Side-chain edits at the interface of a minibinder and a YceI-like protein

The starting design is a 67-residue minibinder that lays two helices and their connecting loop against the strands and neighbouring loops of its target, a lipid/polyisoprenoid-binding YceI-like domain-containing protein from Flavobacteriales. All structures and binding effects described here are computed rather than measured.

Target sequence: MKTLLITLSTFLVAGMINAQDTSKVETYKIAFFSKDASGVFKEMKGEVVTNDDNTPTSFDLSIQTASINTGNGVQNKHAKSSEWFHSEKYPDITFKSREIVTNDEGVFAKGDLVLHGVSKAITLPLTVSSNETNHVYKTKFSVVRADYKLGPKSKVSPSIKIIAAVTIKK

Starting binder sequence: DEEEKEKIKTFLEMLEVLVEKFENGKMKKDTALNLLKVILDQVKAELSNEVYQQFKELIDEIKKEIN

A model of the two together, with the target as the first chain:
């Protein structure tokens, strides 16, 4: 009985010593590209959890859909309308990771993307790097609009390319 | 190789659409310059230095026309 309790205690303390750090996103860029529109989302928040060697272990990210900027005011209003992002009904695009996988092909964040009220399991390829002050996490992926009931059906390319980066302080 | 060729094709298509939006007055200069930087940074991350330099030259020319 005592030996088991001591062993459990030791595991808990060891886990806490090697415990993960939770950091708020400091800076970010969320860009999208499609034949219909290209631009950025100007507002997001989130947290990145890292272990002692600065390996990311989770992402919890929320992008404000109303912050979309295509460089065109009429197009911004259209993008926020019920035909597209419907920002009043769906104020956030979220990604919450379930698992970070490292293999011979690279680093990947598996998780759920909620876009336009539709949740889908996705796998994001990550580029992990650092500069003097920050850890930097980048991804490039595509979203098929029909999978998220986003925008009208079209014979033109149905996908949106996402190029995103977030940073945390070292 | 074929994977690198496909990536190059994708980035060129993104640039073409971006330039078309700007040239047609459907995108402000600041937004266009921001997205050009996003594309170039991603090319640097995914493609060889030789291809990156070619993209940098192309994007620098586009920037001159925008400015």
């Amino acid at each position: 009985m005592k030996t088991l309790l001591i062993t459990l205690s030791t595991f808990l303390v060891a886990g806490m010593i090697n415990a993960q750090d939770t950091s708020k996103v400091e800076t970010y860029k969320i860009a999208f590209f499609s034949k219909d529109a290209s631009g950025v989302f100007k507002e997001m928040k989130g947290e990145v959890v890292t272990n002692d060697d600065n390996t990311p272990t989770s992402f919890d990210l929320s992008i404000q859909t109303a912050s979309i900027n295509t460089g065109n005011g009429v197009q911004n209003k259209h993008a926020k309308s019920s035909e597209w992002f419907h920002s009043e009904k769906y104020p956030d695009i979220t990604f919450k990771s379930r698992e970070i996988v490292t293999n011979d092909e690279g680093v990947f964040a598996k998780g759920d993307l909620v876009l336009h009220g539709v949740s889908k399991a996705i796998t994001l390829p990550l580029t992990v790097s650092s500069n003097e002050t920050n850890h930097v996490y980048k991804t490039k992926f595509s979203v098929v609009r029909a999978d998220y009931k986003l925008g009208p059906k079209s014979k033109v390319s149905p996908s949106i390319k996402i190029i995103a980066a977030v940073t945390i302080k070292k | 190789d074929e994977e690198e060729k496909e990536k190059i094709k994708t980035f060129l298509e993104m640039l073409e659409v971006l330039v078309e939006k700007f040239e047609n007055g459907k995108m402000k200069k600041d937004t266009a310059l921001n997205l050009l930087k996003v594309i170039l940074d991603q090319v640097k991350a995914e493609l060889s230095n030789e291809v990156y330099q070619q993209f940098k030259e192309l994007i620098d020319e586009i920037k001159k026309e925008i400015n």

At the centre, binder residues M14, L35, V38 and I39 gather around target F33. The binder's loop hydrogen-bonds through its backbone to target G71 and N72, while its helices reach target lysines K29, K35, K140 and K161. Each variant is made from, and compared with, the best design so far, called the incumbent.

For G25->S, in the binder's loop, the prediction is reduced binding. Glycine has no steady target contact, and serine only grazes target N72. The contacts do not explain the loss, though the loop may need glycine's backbone freedom.

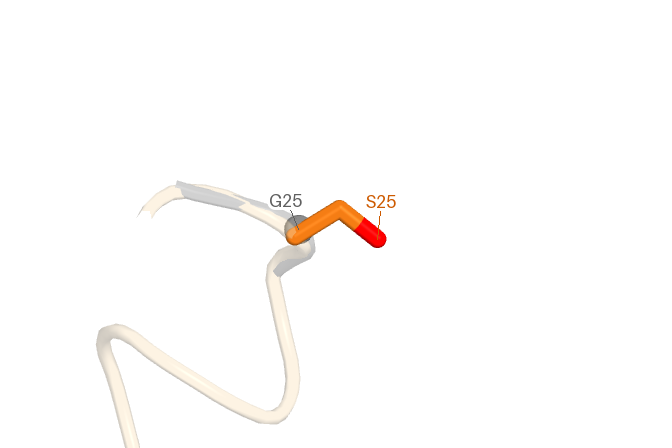
G25->S is shown with no target residue near enough to draw; close-ups colour the old side chain gray, the new one orange and target residues blue. Here and below, any dashes link polar atoms that lie close in one sampled model; the text goes by what most predictions agree on, which may be fewer bonds.

Against the incumbent, the E46->Q variant in helix 2 loses heavily on predicted affinity. Glutamate forms a salt bridge with target K140, whereas the glutamine variant cannot be placed reliably on the target. The side chains are similar in size, so the lost charge is the likely cause.

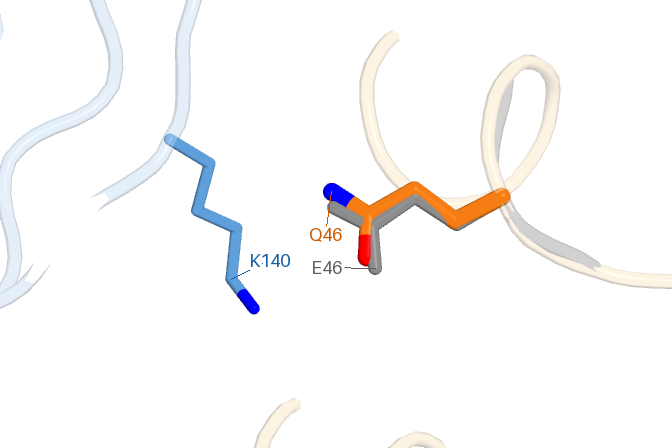
E46->Q is overlaid on the earlier design's pose, beside target K140.

F11->M, in helix 1, impairs modelled binding. Both side chains rest against target K140, so the contacts offer no clear reason. A rigid ring may support the lysine's hydrocarbon stem better than flexible methionine does.

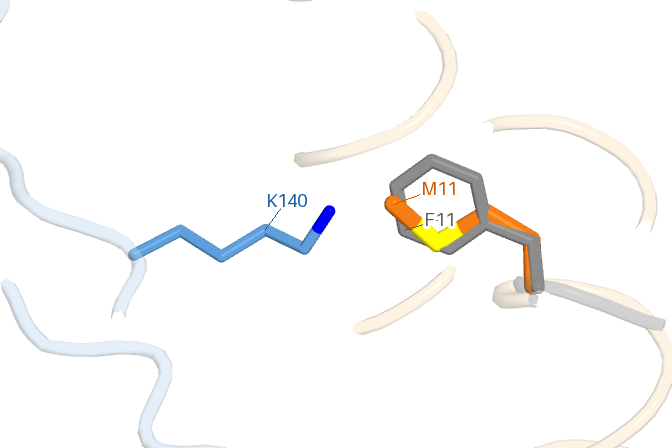
F11->M is shown with target K140.

With T10->E, also in helix 1, predicted binding improves. Threonine lies against target K161; glutamate keeps that contact and adds a salt bridge to target K140. An acid plausibly suits this lysine-rich edge, and the edit is carried forward.

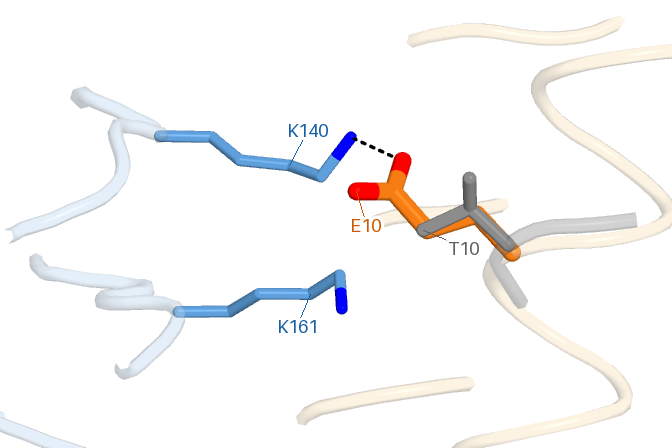
T10->E is shown with target K140 and K161.

If Q42->R is applied to helix 2, binding is expected to go down. Arginine meets target K140 and I163 just as glutamine does. Positive charge beside a lysine could be a cost here, but the unchanged contacts leave the cause open.

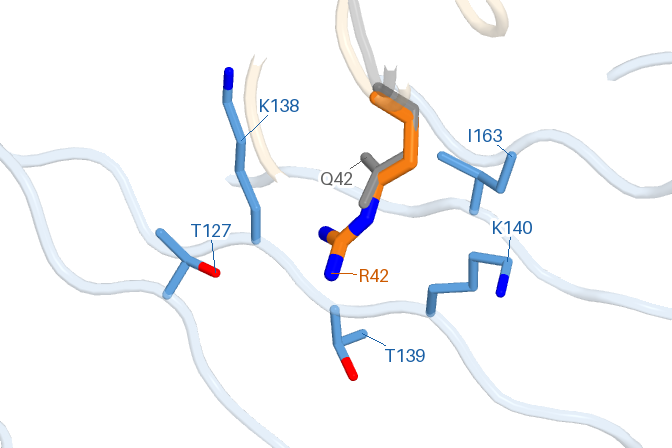
Q42->R is shown among target T127, K138, T139, K140 and I163.

For M14->Q, in helix 1, the prediction is much weaker binding. In the incumbent, methionine touches target F33, K161 and I163, of which glutamine keeps only F33. Binder E10 also loses its salt bridge to target K140, and binder V38 and Q42 lose contact with target K29 and K140, respectively. A polar amide seems to unsettle the hydrophobic centre and its surroundings.

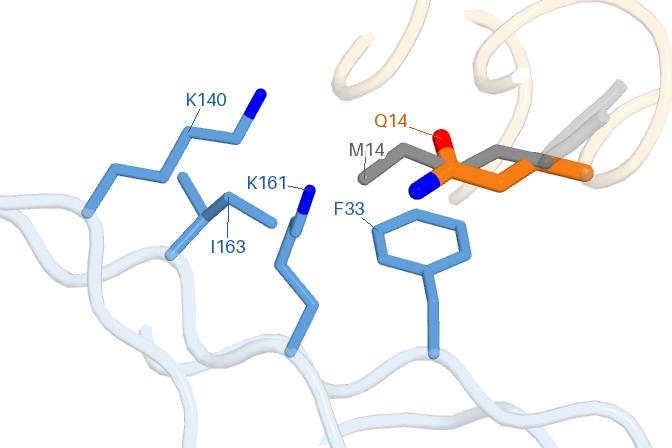
M14->Q is shown with target F33, K140, K161 and I163.

Compared with the incumbent, the M14->K variant falls far behind in computed affinity. Methionine's fit against target F33, K161 and I163 gives way to a complex with no dependable arrangement. A positive charge is probably ill suited to a nonpolar patch bordered by lysines.

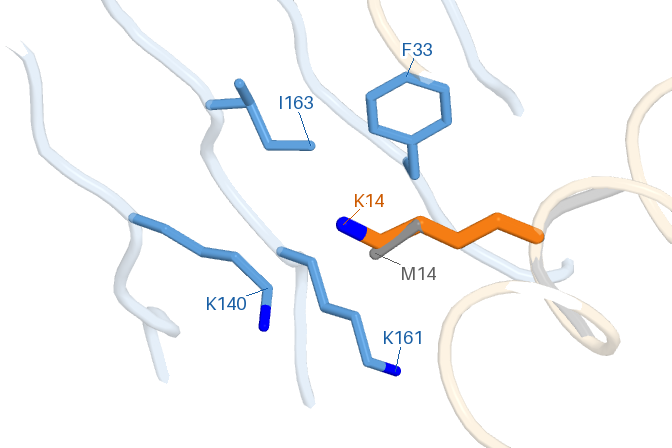
M14->K is overlaid on the earlier design's pose, with target F33, K140, K161 and I163.

Q42->L weakens predicted binding. Leucine retains glutamine's contacts with target K140 and I163, so its greater hydrophobicity brings no new partner. The contacts do not account for the decline.

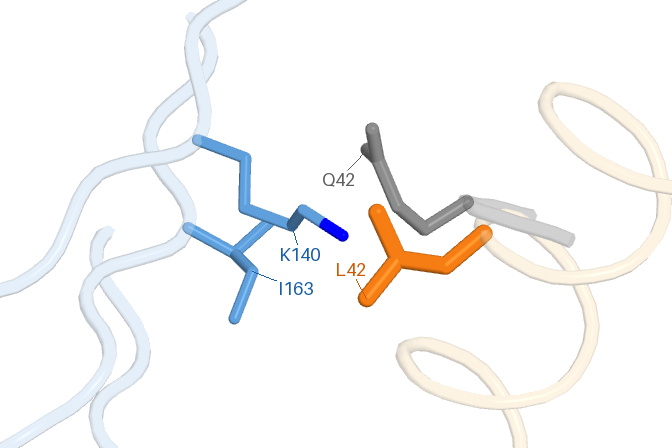
Q42->L is shown with target K140 and I163.

With L35->H, in helix 2, modelled binding worsens sharply. Leucine sits against target F33, S38 and G39, while the histidine variant's placement is uncertain. Because glycine has no side chain, this position lies close to the target's backbone, where a polar ring probably fits poorly.

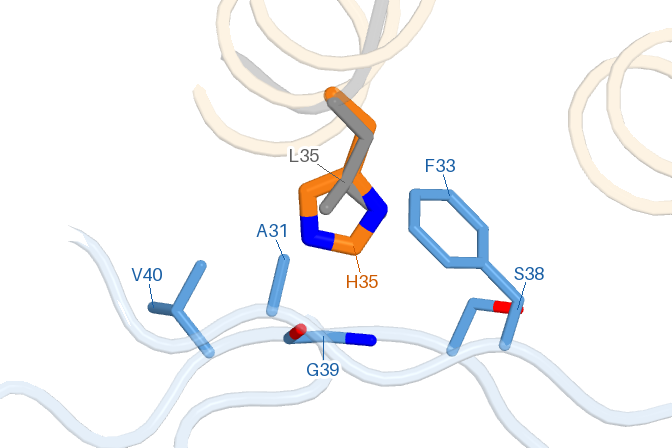
L35->H is overlaid on the earlier design's pose, with target A31, F33, S38, G39 and V40.

If N34->E is applied to helix 2, binding is expected to go up. Asparagine hydrogen-bonds to target K29. Glutamate lies against target K29 and V40 and forms salt bridges with K29 and K42, while binder T31 gains a hydrogen bond to target N69. Charge pairing is the likely benefit, and E34 joins E10 in the incumbent.

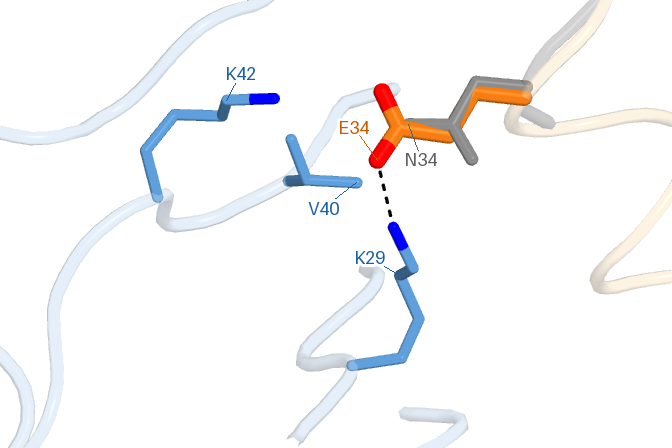
N34->E is shown with target K29, V40 and K42.

For Q42->R, now made on this new incumbent, the prediction is essentially unchanged binding. Arginine again keeps the contacts with target K140 and I163, and binder M14 gains contact with I163. Its earlier penalty may depend on the surrounding design, but it brings no advantage in either setting, and Q42 stays.

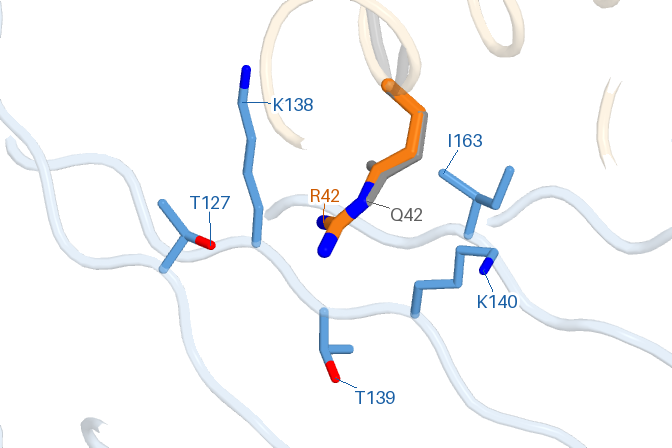
Q42->R is shown with target T127, K138, T139, K140 and I163.

Against the incumbent, the E46->D variant roughly ties on predicted affinity. The shorter acid keeps the salt bridge to target K140, although neither it nor binder F11 now nestles against that lysine, and binder E34 loses its bridge to target K42. Set beside the glutamine result, this suggests that charge matters more than length here. E46 is retained.

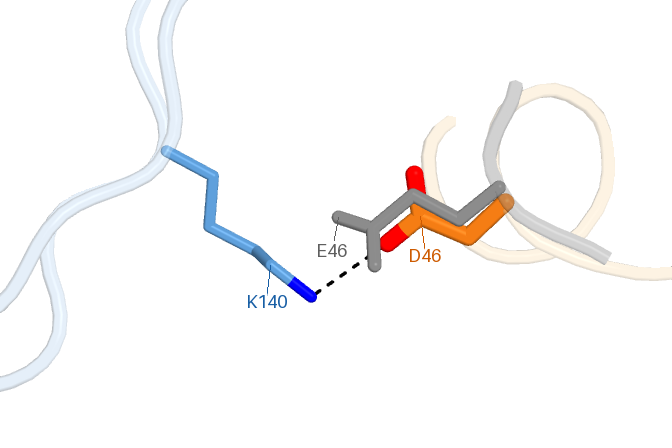
E46->D is shown with target K140.

V38->Y, in helix 2, impairs computed binding. Valine contacts target K29, A31, F33 and I163; tyrosine exchanges F33 for V40, and binder E34 loses its contact and salt bridge with target K29. New contacts from binder M14 to target K140 and I163, and from binder V17 to target S34, do not compensate. The ring appears too bulky for this site.

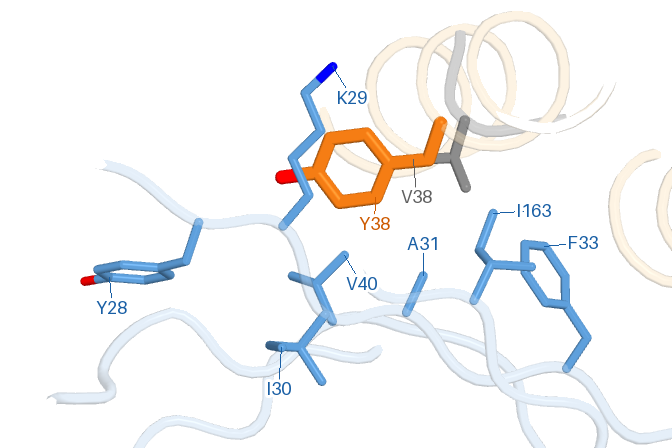
V38->Y is shown amid target residues including K29, A31, F33, V40 and I163.

With L35->F, predicted binding worsens greatly. Phenylalanine keeps leucine's partners and adds target A31 and V40, and further contacts appear elsewhere. However, binder E10 loses the salt bridge it makes to target K161 in the incumbent, and binder K21 and K26 lose their hydrogen bonds to target D36 and N72. The larger side chain probably shifts the binder, buying contact at the expense of polar pairing.

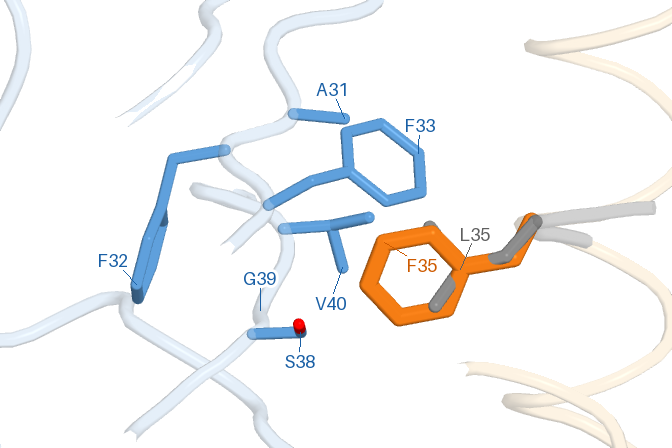
L35->F is shown with target A31, F32, F33, S38, G39 and V40.

If M14->R is applied, binding is expected to drop steeply. Arginine still touches target F33, as methionine does, but binder E10 loses its salt bridges to target K140 and K161 and no longer lies against K161. Together with glutamine and lysine, this points to a need for a nonpolar side chain at position 14.

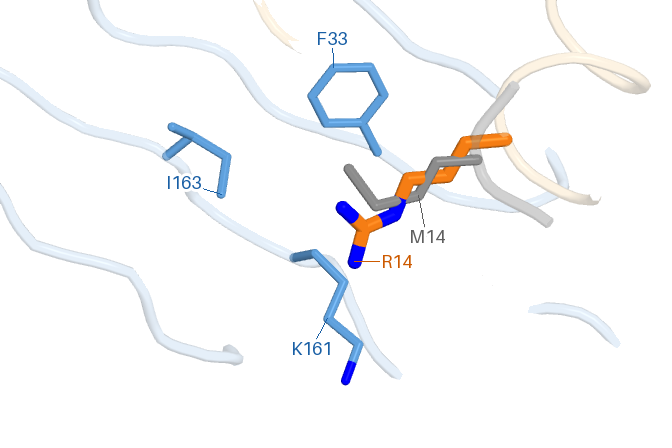
M14->R is shown with target F33, K161 and I163.

For E34->S, the prediction is reduced binding. Serine offers a hydrogen bond to target K29 in place of glutamate's salt bridges to K29 and K42 and its contact with V40. Binder T31 also loses its bond to target N69. Serine thus resembles the original asparagine, supporting the inference that charge and reach help here.

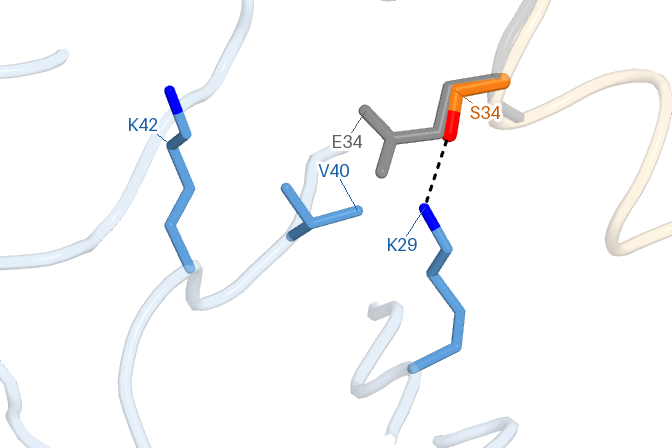
E34->S is shown with target K29, V40 and K42.

Set against the incumbent, the V17->N variant in helix 1 is about level in modelled affinity. Both residues lean on target K35, although binder E34 loses its bridge to target K42 in the variant. This position seems to tolerate a polar side chain, but V17 stays.

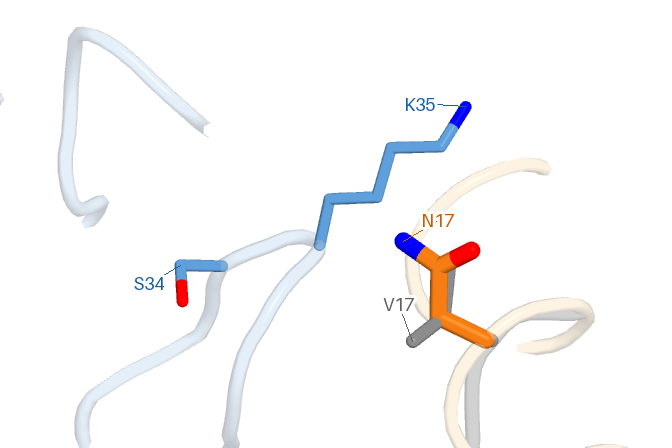
V17->N is shown with target S34 and K35.

T31->V, in helix 2, hardly moves predicted binding. Valine has nearly threonine's shape and keeps the contact with target G71, but lacks the hydroxyl to bond with target N69. That hydrogen bond appears to add little, and the edit is not adopted.

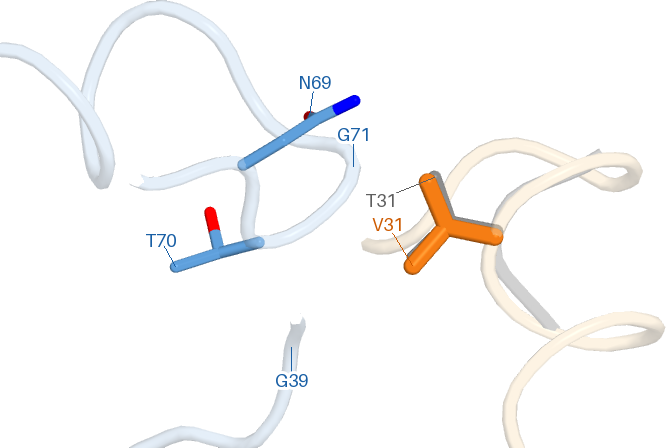
T31->V is shown with target G39, N69, T70 and G71.

With K21->D, in helix 1, computed binding holds about steady. Lysine hydrogen-bonds to the backbone of target D36, whereas aspartate only brushes target S38. Binder T31 loses its bond to target N69, while binder M14 and A45 gain contacts with target I163 and T127, respectively. These changes may offset one another, and K21 is kept.

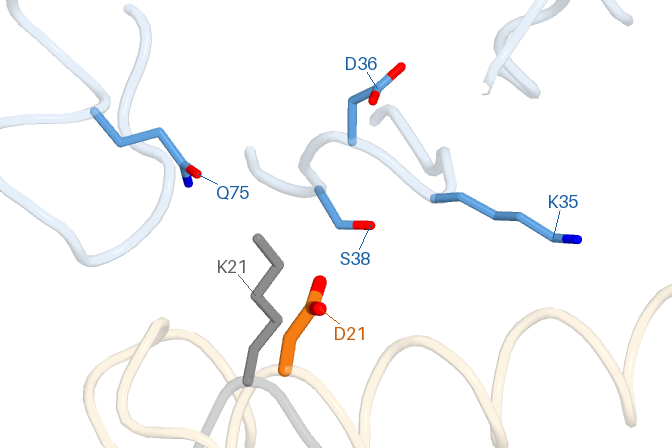
K21->D is shown with target K35, D36, S38 and Q75.

The best design overall carries T10->E and N34->E. It is predicted to bind far better than the starting design, and its interface is modelled with confidence.

Final binder sequence: DEEEKEKIKEFLEMLEVLVEKFENGKMKKDTALELLKVILDQVKAELSNEVYQQFKELIDEIKKEIN

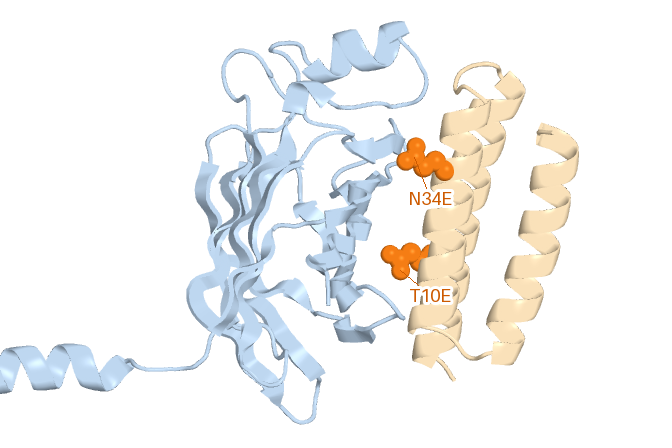
The whole final complex is shown with the target pale blue, the binder pale orange and the side chains from T10->E and N34->E as orange spheres.

For this target, the predictions favor a closely fitted nonpolar centre flanked by acids. Binder M14, L35 and V38, alongside the untested I39, cover target F33 and its neighbours, and aliphatic side chains of the original size fare best. Around them, the predictions favor glutamate at binder position 10 for target K140 and K161, glutamate at 34 for target K29 and K42, and either acid at 46 for target K140. Binder F11 and G25 fare better than their tested replacements, and nothing tried improves on Q42, while positions 17, 21 and 31 tolerate the edits made there. The changes to avoid, by these predictions, are polar or positive side chains at 14, rings at 35 or 38, and the removal of negative charge opposite the target's lysines.